Substitutions in a nanobody against ferrous iron transport protein A

The target was ferrous iron transport protein A from Clostridia, with this sequence: MTDTILPLSQLPNGAAGTIKYLTAQGQVRRHLLDLGLVAGSRIESIRRSPAGDPTAFNIRGAIIALRNEDADQIFITIDKTMEGKNECHR

The starting nanobody, numbered sequentially rather than by an antibody scheme, was: QVQLQESGGGLVQAGGSLRLSCAASGRTSGIDQMGWFRKAPGKEREFVAAINLDSGDTYYADSVKGRFAFSRDNAKNTVYLQMNSLKPEDTAVYYCVAIEDDDDDDSGKEPEVYWGQGTQVTVSS

A model of the two together, with the target as the first chain:
Amino acid sequence: MTDTILPLSQLPNGAAGTIKYLTAQGQVRRHLLDLGLVAGSRIESIRRSPAGDPTAFNIRGAIIALRNEDADQIFITIDKTMEGKNECHR
Amino acid sequence: QVQLQESGGGLVQAGGSLRLSCAASGRTSGIDQMGWFRKAPGKEREFVAAINLDSGDTYYADSVKGRFAFSRDNAKNTVYLQMNSLKPEDTAVYYCVAIEDDDDDDSGKEPEVYWGQGTQVTVSS
């Protein structure tokens, strides 16, 4: 059973995912890592700008904006639907 | 180790079609996912398409949605990307990618990501 790994640009508005891998290299990689985009970190899509680019994300409590060209360099798994009452159930 | 062999690139007129192939060889039993990225001159590498090999689910960049389609031959460890209604903007080197991931996130391991050498697609106007 494997979750699909997708670029961050595929994360729907309001959804969350977990960072798995950065394909970026060099300065772009260093920049993304400096923003906290490291493997294992949770990231949430807050909203896409009206023009469709960039998108605001929440990473570890910080709000950052990424354009699709950078988001394509970040691989994530998208969290499966958490049924709204599951945490209460457990 | 996994090796990826792309084929099917070439020169095509705008509005035309091409079918890319990517065959995986080596220790392929752990590959969970395959996909395509492309790099055009002067641009960063961009996502094109992905397929989850277990579920069959497919995902496409907005710029290619409706024009590109995955198919696969599991017996040959091969995926195909049918590219229709090609535009000059689709001109790029197309890279196959394969991902081998531990399905347990608490392992902390990054996935193994394998890249092909690329195949050139040129769409003339």

All structures and outcomes here came from computed predictions, not from measurements.

The first mutant carried D32→L in CDR1, where the aspartate had rested against the target's T2. When it was introduced into the starting design, predicted binding declined. Leucine still touched T2, but the binder's D101 lost its salt bridge to the target's K20, and its E110 left the target's A39. A purely hydrophobic group probably suited this polar neighbor poorly. The starting design remained the incumbent, the best so far and the parent of each new mutant.

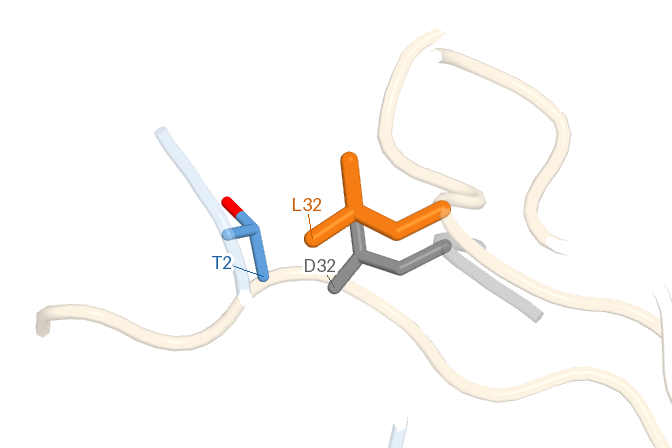
D32→L beside the target's T2, with the old side chain in gray, the new one in orange and target residues in blue. Only one of the repeated predictions is pictured each time, with dashes for its possible hydrogen bonds; some don't hold up in repeat predictions, and the text doesn't count them.

The next mutant paired I99→M with D103→E in CDR3. I99 had lain against the target's I5 and F75, while D103 only grazed its M1 and T2. The variant was predicted to lower affinity and was dropped. Methionine kept the isoleucine's partners and glutamate found no lasting one, while the binder's D101 lost both I5 and K20 on the target. The longer side chains may have unsettled the loop, though neither could be blamed individually.

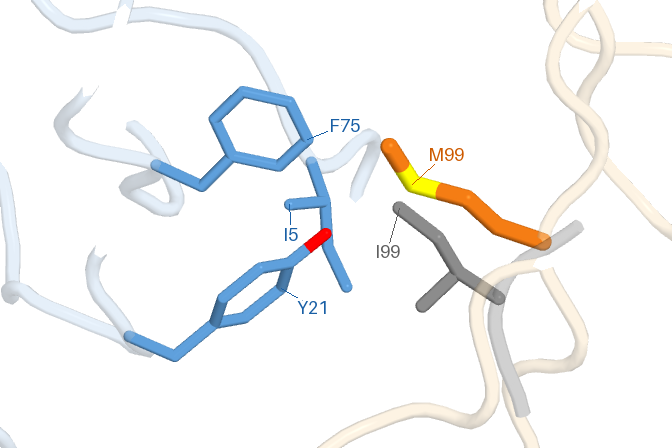
I99→M with the target's I5, Y21 and F75.

D54→S replaced a CDR2 aspartate that had hydrogen-bonded to the target's T2. The thing to know about this substitution is that it weakened the modelled interaction, so it was not kept. Serine merely brushed T2. Its short hydroxyl probably could not stand in for the carboxylate as a hydrogen-bond partner.

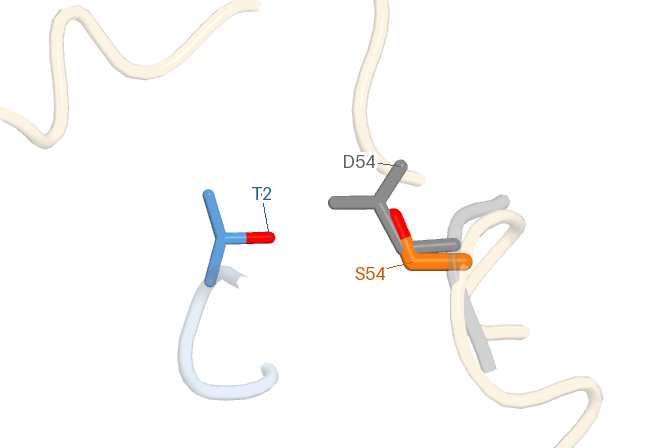
D54→S beside the target's T2.

D101→W and P111→Q were made together in CDR3. D101 had touched the target's I5 and formed a salt bridge with its K20, and P111 had nestled against I5, K20 and Y21. Put simply, the pair was expected to make the binder stick far less tightly, and it was discarded. No reliable bound structure emerged. The bulk of tryptophan or the loss of proline's rigid ring could each have been responsible.

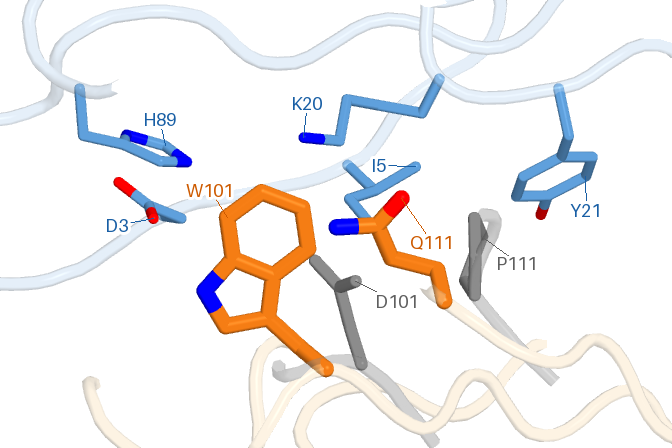
D101→W and P111→Q among the target's D3, I5, K20 and Y21.

Another mutant combined Q33→F in CDR1 with V113→I in CDR3. Q33 had touched the target's I5 and hydrogen-bonded to its backbone, and V113 had leaned on the target's Y21. In this binder, the combination sharply reduced predicted binding and was set aside. The model could not place the nanobody with confidence. Phenylalanine cannot make the glutamine's hydrogen bond, and isoleucine needs more room than valine, so either change may have mattered.

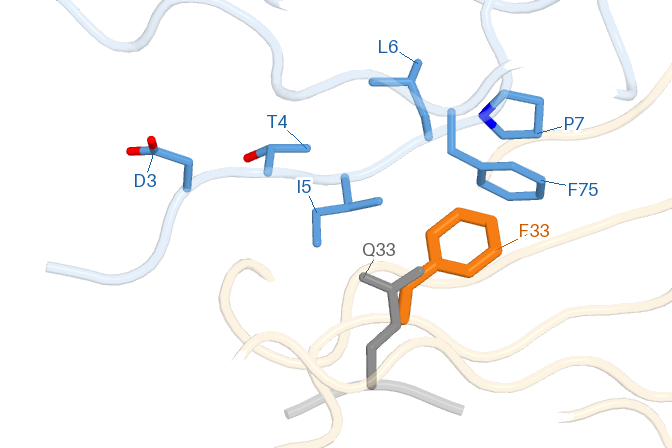
Q33→F near the target's D3, T4, I5 and L6.

D32→N exchanged the aspartate beside the target's T2 for its neutral amide. When it entered the incumbent, predicted binding improved, and this mutant became the new incumbent. Asparagine kept the T2 contact. Elsewhere, the binder's E44 reached the target's E69, and its E110 left the target's A39. These contacts did not clearly explain the gain. Removing a charge near the target's acidic D3 may have helped, but leucine had also done that, so asparagine's shape and polarity presumably mattered too.

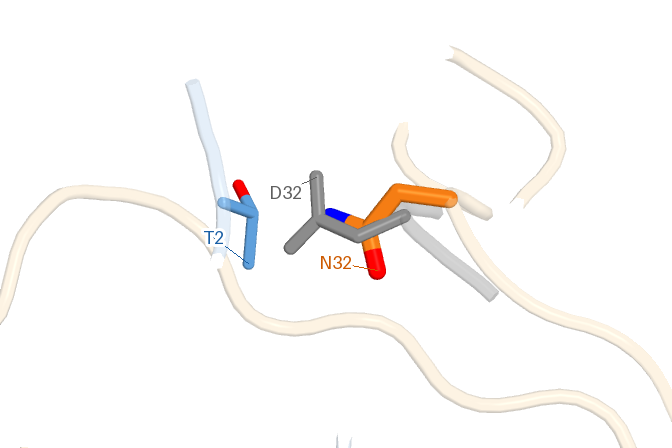
D32→N next to the target's T2.

I99→H was then tested with D103→F. In the incumbent, I99 sat against the target's I5 and F75, and D103 had no consistent partner. This variant was computed to lower affinity and was not retained. Histidine kept I5 but traded F75 for contact and a hydrogen bond with the target's Y21, while phenylalanine engaged nothing steadily. The binder's V113 also lost F75, and its D101 lost I5. The new hydrogen bond apparently did not repay the lost hydrophobic packing, although the phenylalanine's share was unknown.

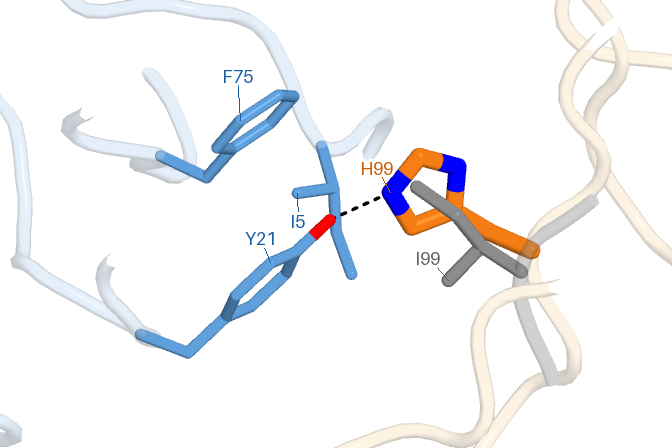
I99→H with the target's I5, Y21 and F75.

The following mutant joined Q33→H to D101→Y. Q33 had touched the target's I5 and bonded to its backbone, while D101, in this incumbent, simply lay against I5. Together they strengthened the predicted interaction, and both joined N32 in a new incumbent. Histidine hydrogen-bonded to the target's backbone at D3 and I5 and contacted T4 and I5. Tyrosine spread across the target's I5, K20 and T77 and hydrogen-bonded to K20. The binder's D103 also gained contact with the target's T2 and a hydrogen bond to its D3 backbone. Both rings offer a flat surface along with polar atoms, which plausibly suited this mixed patch, but the credit belonged to the pair.

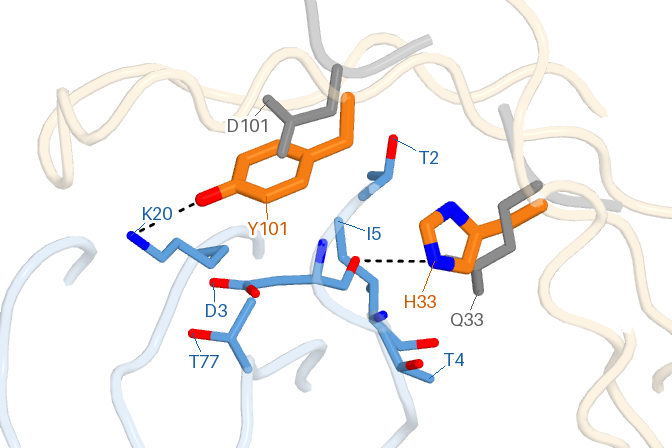
Q33→H and D101→Y with the target's T2, D3, T4, I5, K20 and T77.

K109→R changed a CDR3 lysine that made no persistent contact with the target. Put simply, the binder was predicted to stick about as well as before, and the incumbent kept its lysine. Arginine found no partner either, as might be expected of a charge-preserving swap away from the interface.

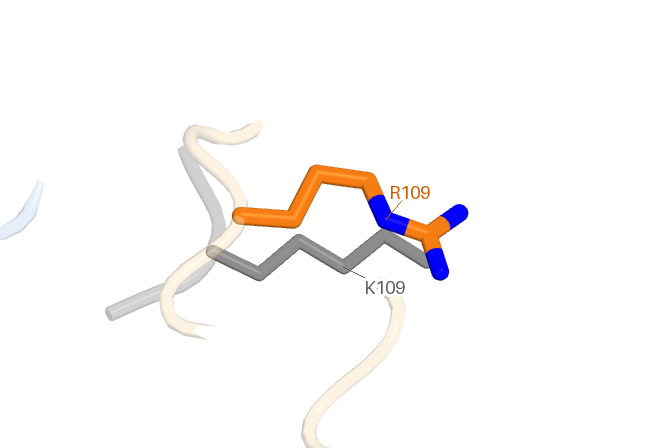
K109→R, with no target residue near enough to be drawn.

N32→Y came with S107→R. N32 had touched the target's T2, whereas S107 in CDR3 had no regular contact. In this binder, the two greatly reduced modelled binding and were rejected. There was no trustworthy complex to inspect. Tyrosine may have been too large for the spot beside T2, but an effect of arginine on the acidic CDR3 loop could not be excluded.

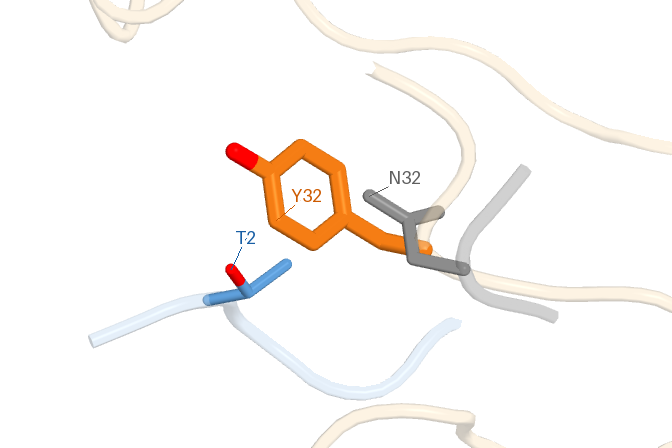
N32→Y beside the target's T2.

N32→S altered the same neighbor of the target's T2 on its own. When it was introduced, predicted binding fell steeply, so asparagine stayed. The binding arrangement became uncertain, leaving no contacts to explain the fall. Since leucine, aspartate and serine had all fared less well than asparagine, the position seemed to need a neutral amide of this size, perhaps partly to shape CDR1.

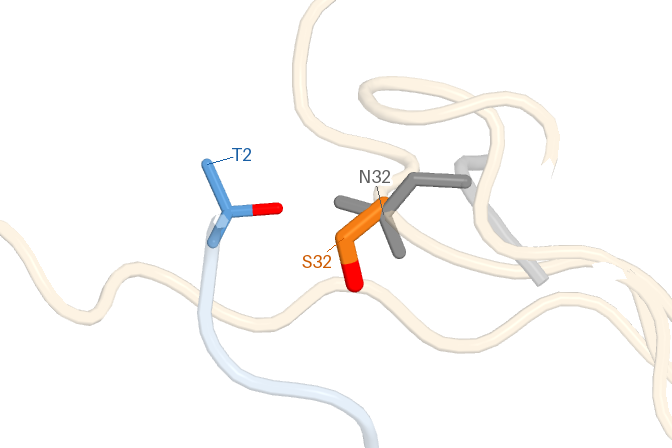
N32→S beside the target's T2.

D103→L replaced an aspartate that now touched the target's T2 and D3 and hydrogen-bonded to the D3 backbone, despite the nearby like charge. The variant was classed as lowering predicted affinity and was dropped. Leucine still touched D3 but lost T2 and the hydrogen bond. Those interactions were probably worth more than the relief of charge repulsion.

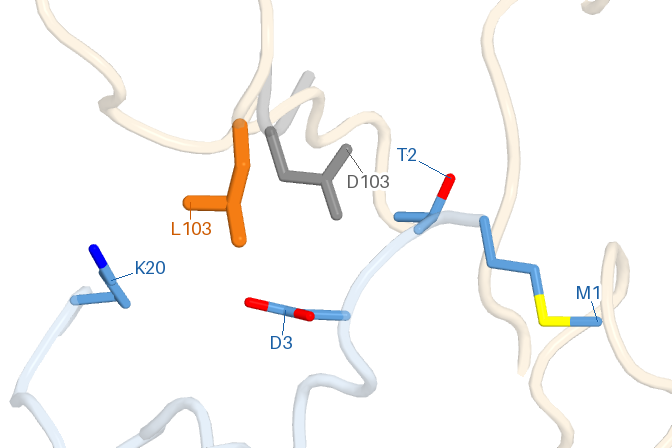
D103→L with the target's M1, T2, D3 and K20.

H33→D removed the histidine that lay along the target's T4 and I5 and bonded to the backbone of D3 and I5. This substitution weakened the computed interaction and was not carried forward. Aspartate kept the T4 contact and the I5 backbone bond, but lost the D3 bond and the packing against I5. The binder's N52 and D54 also lost their hydrogen bonds to the target's T2, and its W115 left T23. A smaller, negative side chain near the target's D3 likely held this whole segment less well.

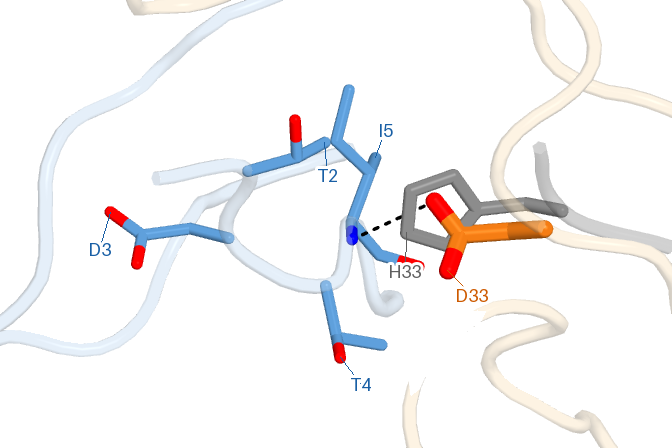
H33→D along the target's T2, D3, T4 and I5.

N52→D changed a CDR2 asparagine that had hydrogen-bonded to the target's T4 and to its backbone at T2. Put simply, the mutant was expected to stick much less tightly, and it was discarded. No dependable docking arrangement was found. Aspartate has nearly the same shape but lacks the amide's hydrogen-bond donor, and it adds a charge near the binder's D54 and the target's D3. Either difference could have disrupted the bonding.

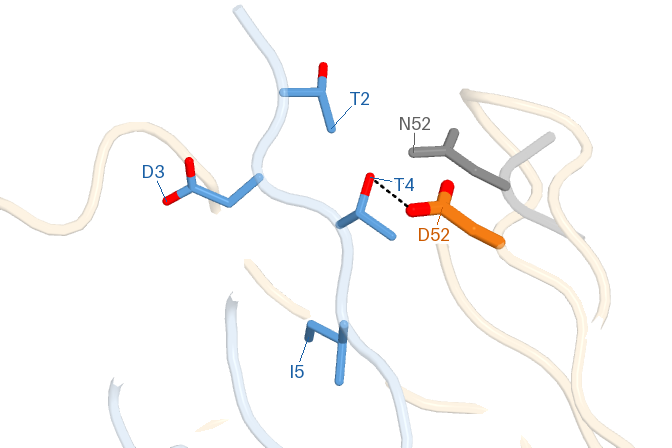
N52→D near the target's T2, D3, T4 and I5.

V113→Y replaced a valine that, in the incumbent, touched the target's Y21 and F75. In this binder, the substitution reduced predicted binding severely, and valine was retained. The mutant could not be positioned with any certainty. A compact side chain had fitted against those aromatic rings, and tyrosine probably crowded them.

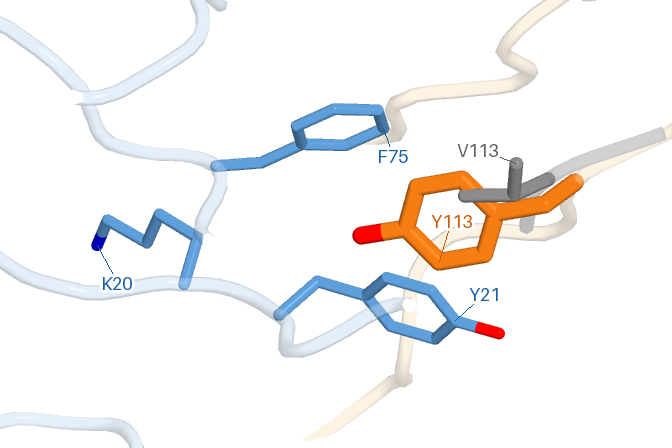
V113→Y laid onto the earlier design's pose, with the target's K20, Y21 and F75.

Y59→W in CDR2 was combined with E110→I in CDR3. Y59 had covered the target's T4 and L6, and E110 had only skimmed its K20 and A39. When both were introduced, predicted binding declined sharply, and neither was kept. Tryptophan retained T4 and L6, and isoleucine settled against the target's Y21. These contacts did not explain so large a loss.

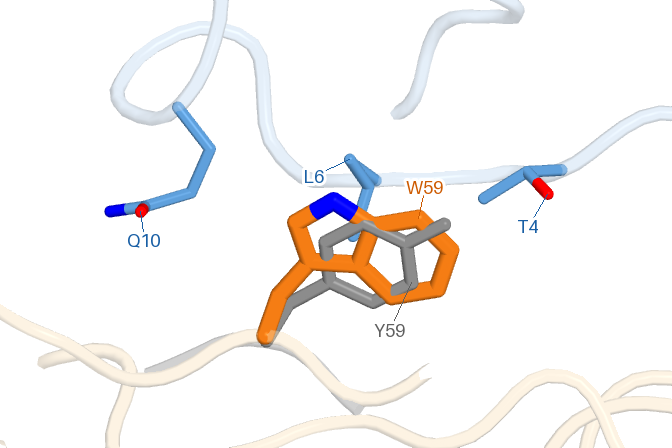
Y59→W with the target's T4, L6 and Q10.

D54→A and P111→A shortened two interface residues. D54 had hydrogen-bonded to the target's T2, and P111 had rested against its I5, K20 and Y21. The variant was predicted to lower affinity, leaving the incumbent in place. A54 hardly reached T2, and A111 exchanged the proline's packing for a backbone-to-backbone hydrogen bond with K20. The binder's E110 and W115 gained the target's A39 and F75, respectively, evidently without making up the difference. The result agreed with the earlier serine at 54, but the cost of losing proline could not be separated out.

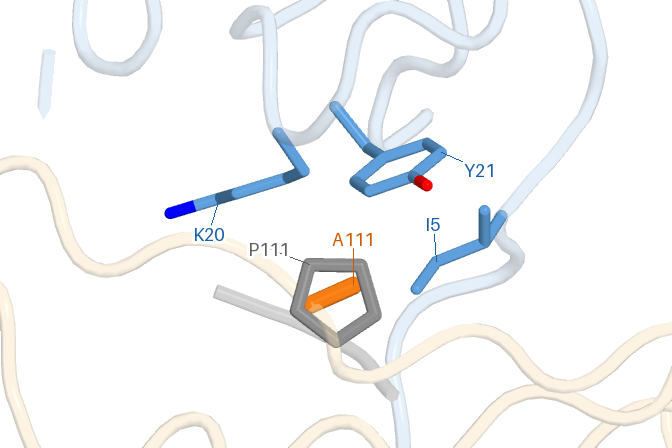
P111→A with the target's I5, K20 and Y21.

I99→L was paired with Y101→K. I99 had contacted the target's I5 and F75, and Y101 had spanned its I5, K20 and T77, hydrogen-bonding to K20. The pair greatly weakened the modelled interaction and was rejected. Leucine preserved the isoleucine's contacts, but lysine gave up the tyrosine's and only brushed the target's T2. The binder's D103 also lost its hold on the target's T2 and D3 backbone. Lysine was the likelier cause, lacking a ring and carrying the same charge as the target's K20, though it was not tested alone.

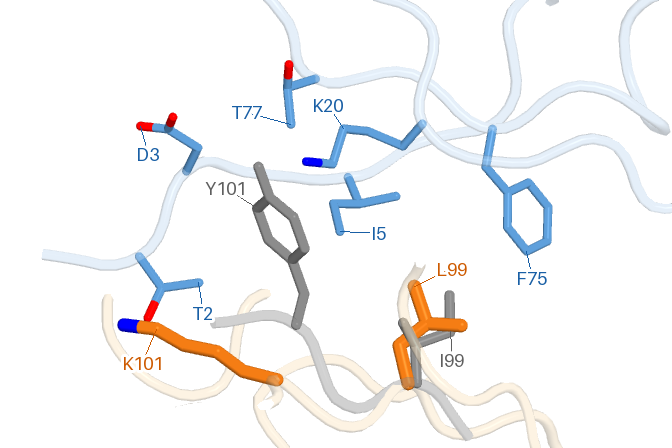
I99→L and Y101→K with the target's T2, D3, I5, K20, F75 and T77.

N52→H and S55→Y were made together in CDR2. N52 had hydrogen-bonded to the target's T4 and T2 backbone, while S55 made only glancing contact with its M1. Put simply, they were predicted to make the binder stick less tightly, and they were not adopted. Both new residues bonded to the T2 backbone, but histidine touched T4 without a hydrogen bond. The binder's D54 lost its bond to T2, and its W115 lost the target's T23. The larger rings may have disturbed a closely fitted polar network.

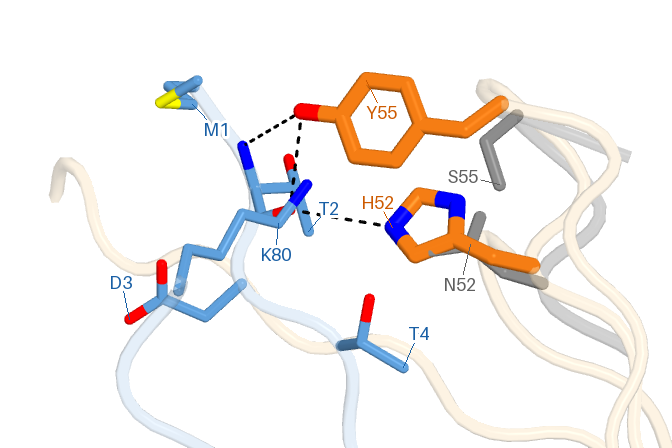
N52→H and S55→Y with the target's M1, T2, D3 and T4.

The best design overall carried D32→N, Q33→H and D101→Y, and was predicted with a confident interface and far better binding than the start. Its sequence was: QVQLQESGGGLVQAGGSLRLSCAASGRTSGINHMGWFRKAPGKEREFVAAINLDSGDTYYADSVKGRFAFSRDNAKNTVYLQMNSLKPEDTAVYYCVAIEYDDDDDSGKEPEVYWGQGTQVTVSS

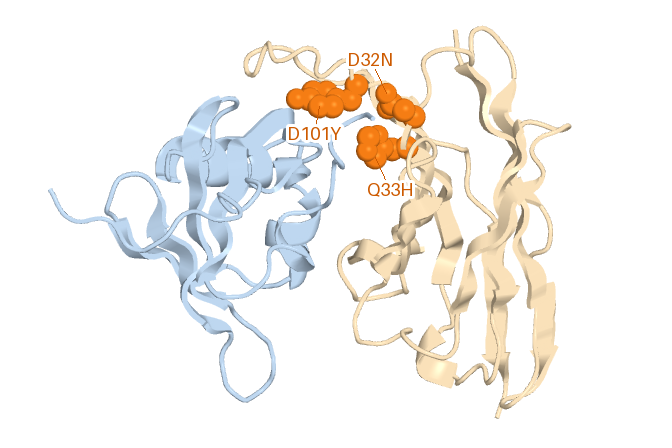
The final complex, with the target in pale blue, the binder in pale orange and side chains that differ from the start as orange spheres.

The predictions favored a binder that gripped the target's N-terminal segment, T2 to I5, with well-fitted polar side chains. On the binder, this meant asparagine at 32 and 52, a hydrogen-bonding ring such as histidine at 33, and aspartate at 54 and 103. Acidic residues were disfavored at 32, 33 and 52, so the value of a charge depended on its exact position.

On the target's neighboring surface of I5, K20, Y21, F75 and T77, the predictions favored the binder's compact, nonpolar I99, P111 and V113, with Y101 supplying both a ring and a hydrogen bond. Evidence for 99, 101 and 111 came only from paired substitutions. The binder's Y59 covered the target's T4 and L6, and framework residues F37, F47 and W115 completed the interface, though these framework positions were never varied. The predictions argued against a bulky residue at 113, against giving up hydrogen bonds to the target's N-terminal segment, and against treating a new contact as an improvement in itself.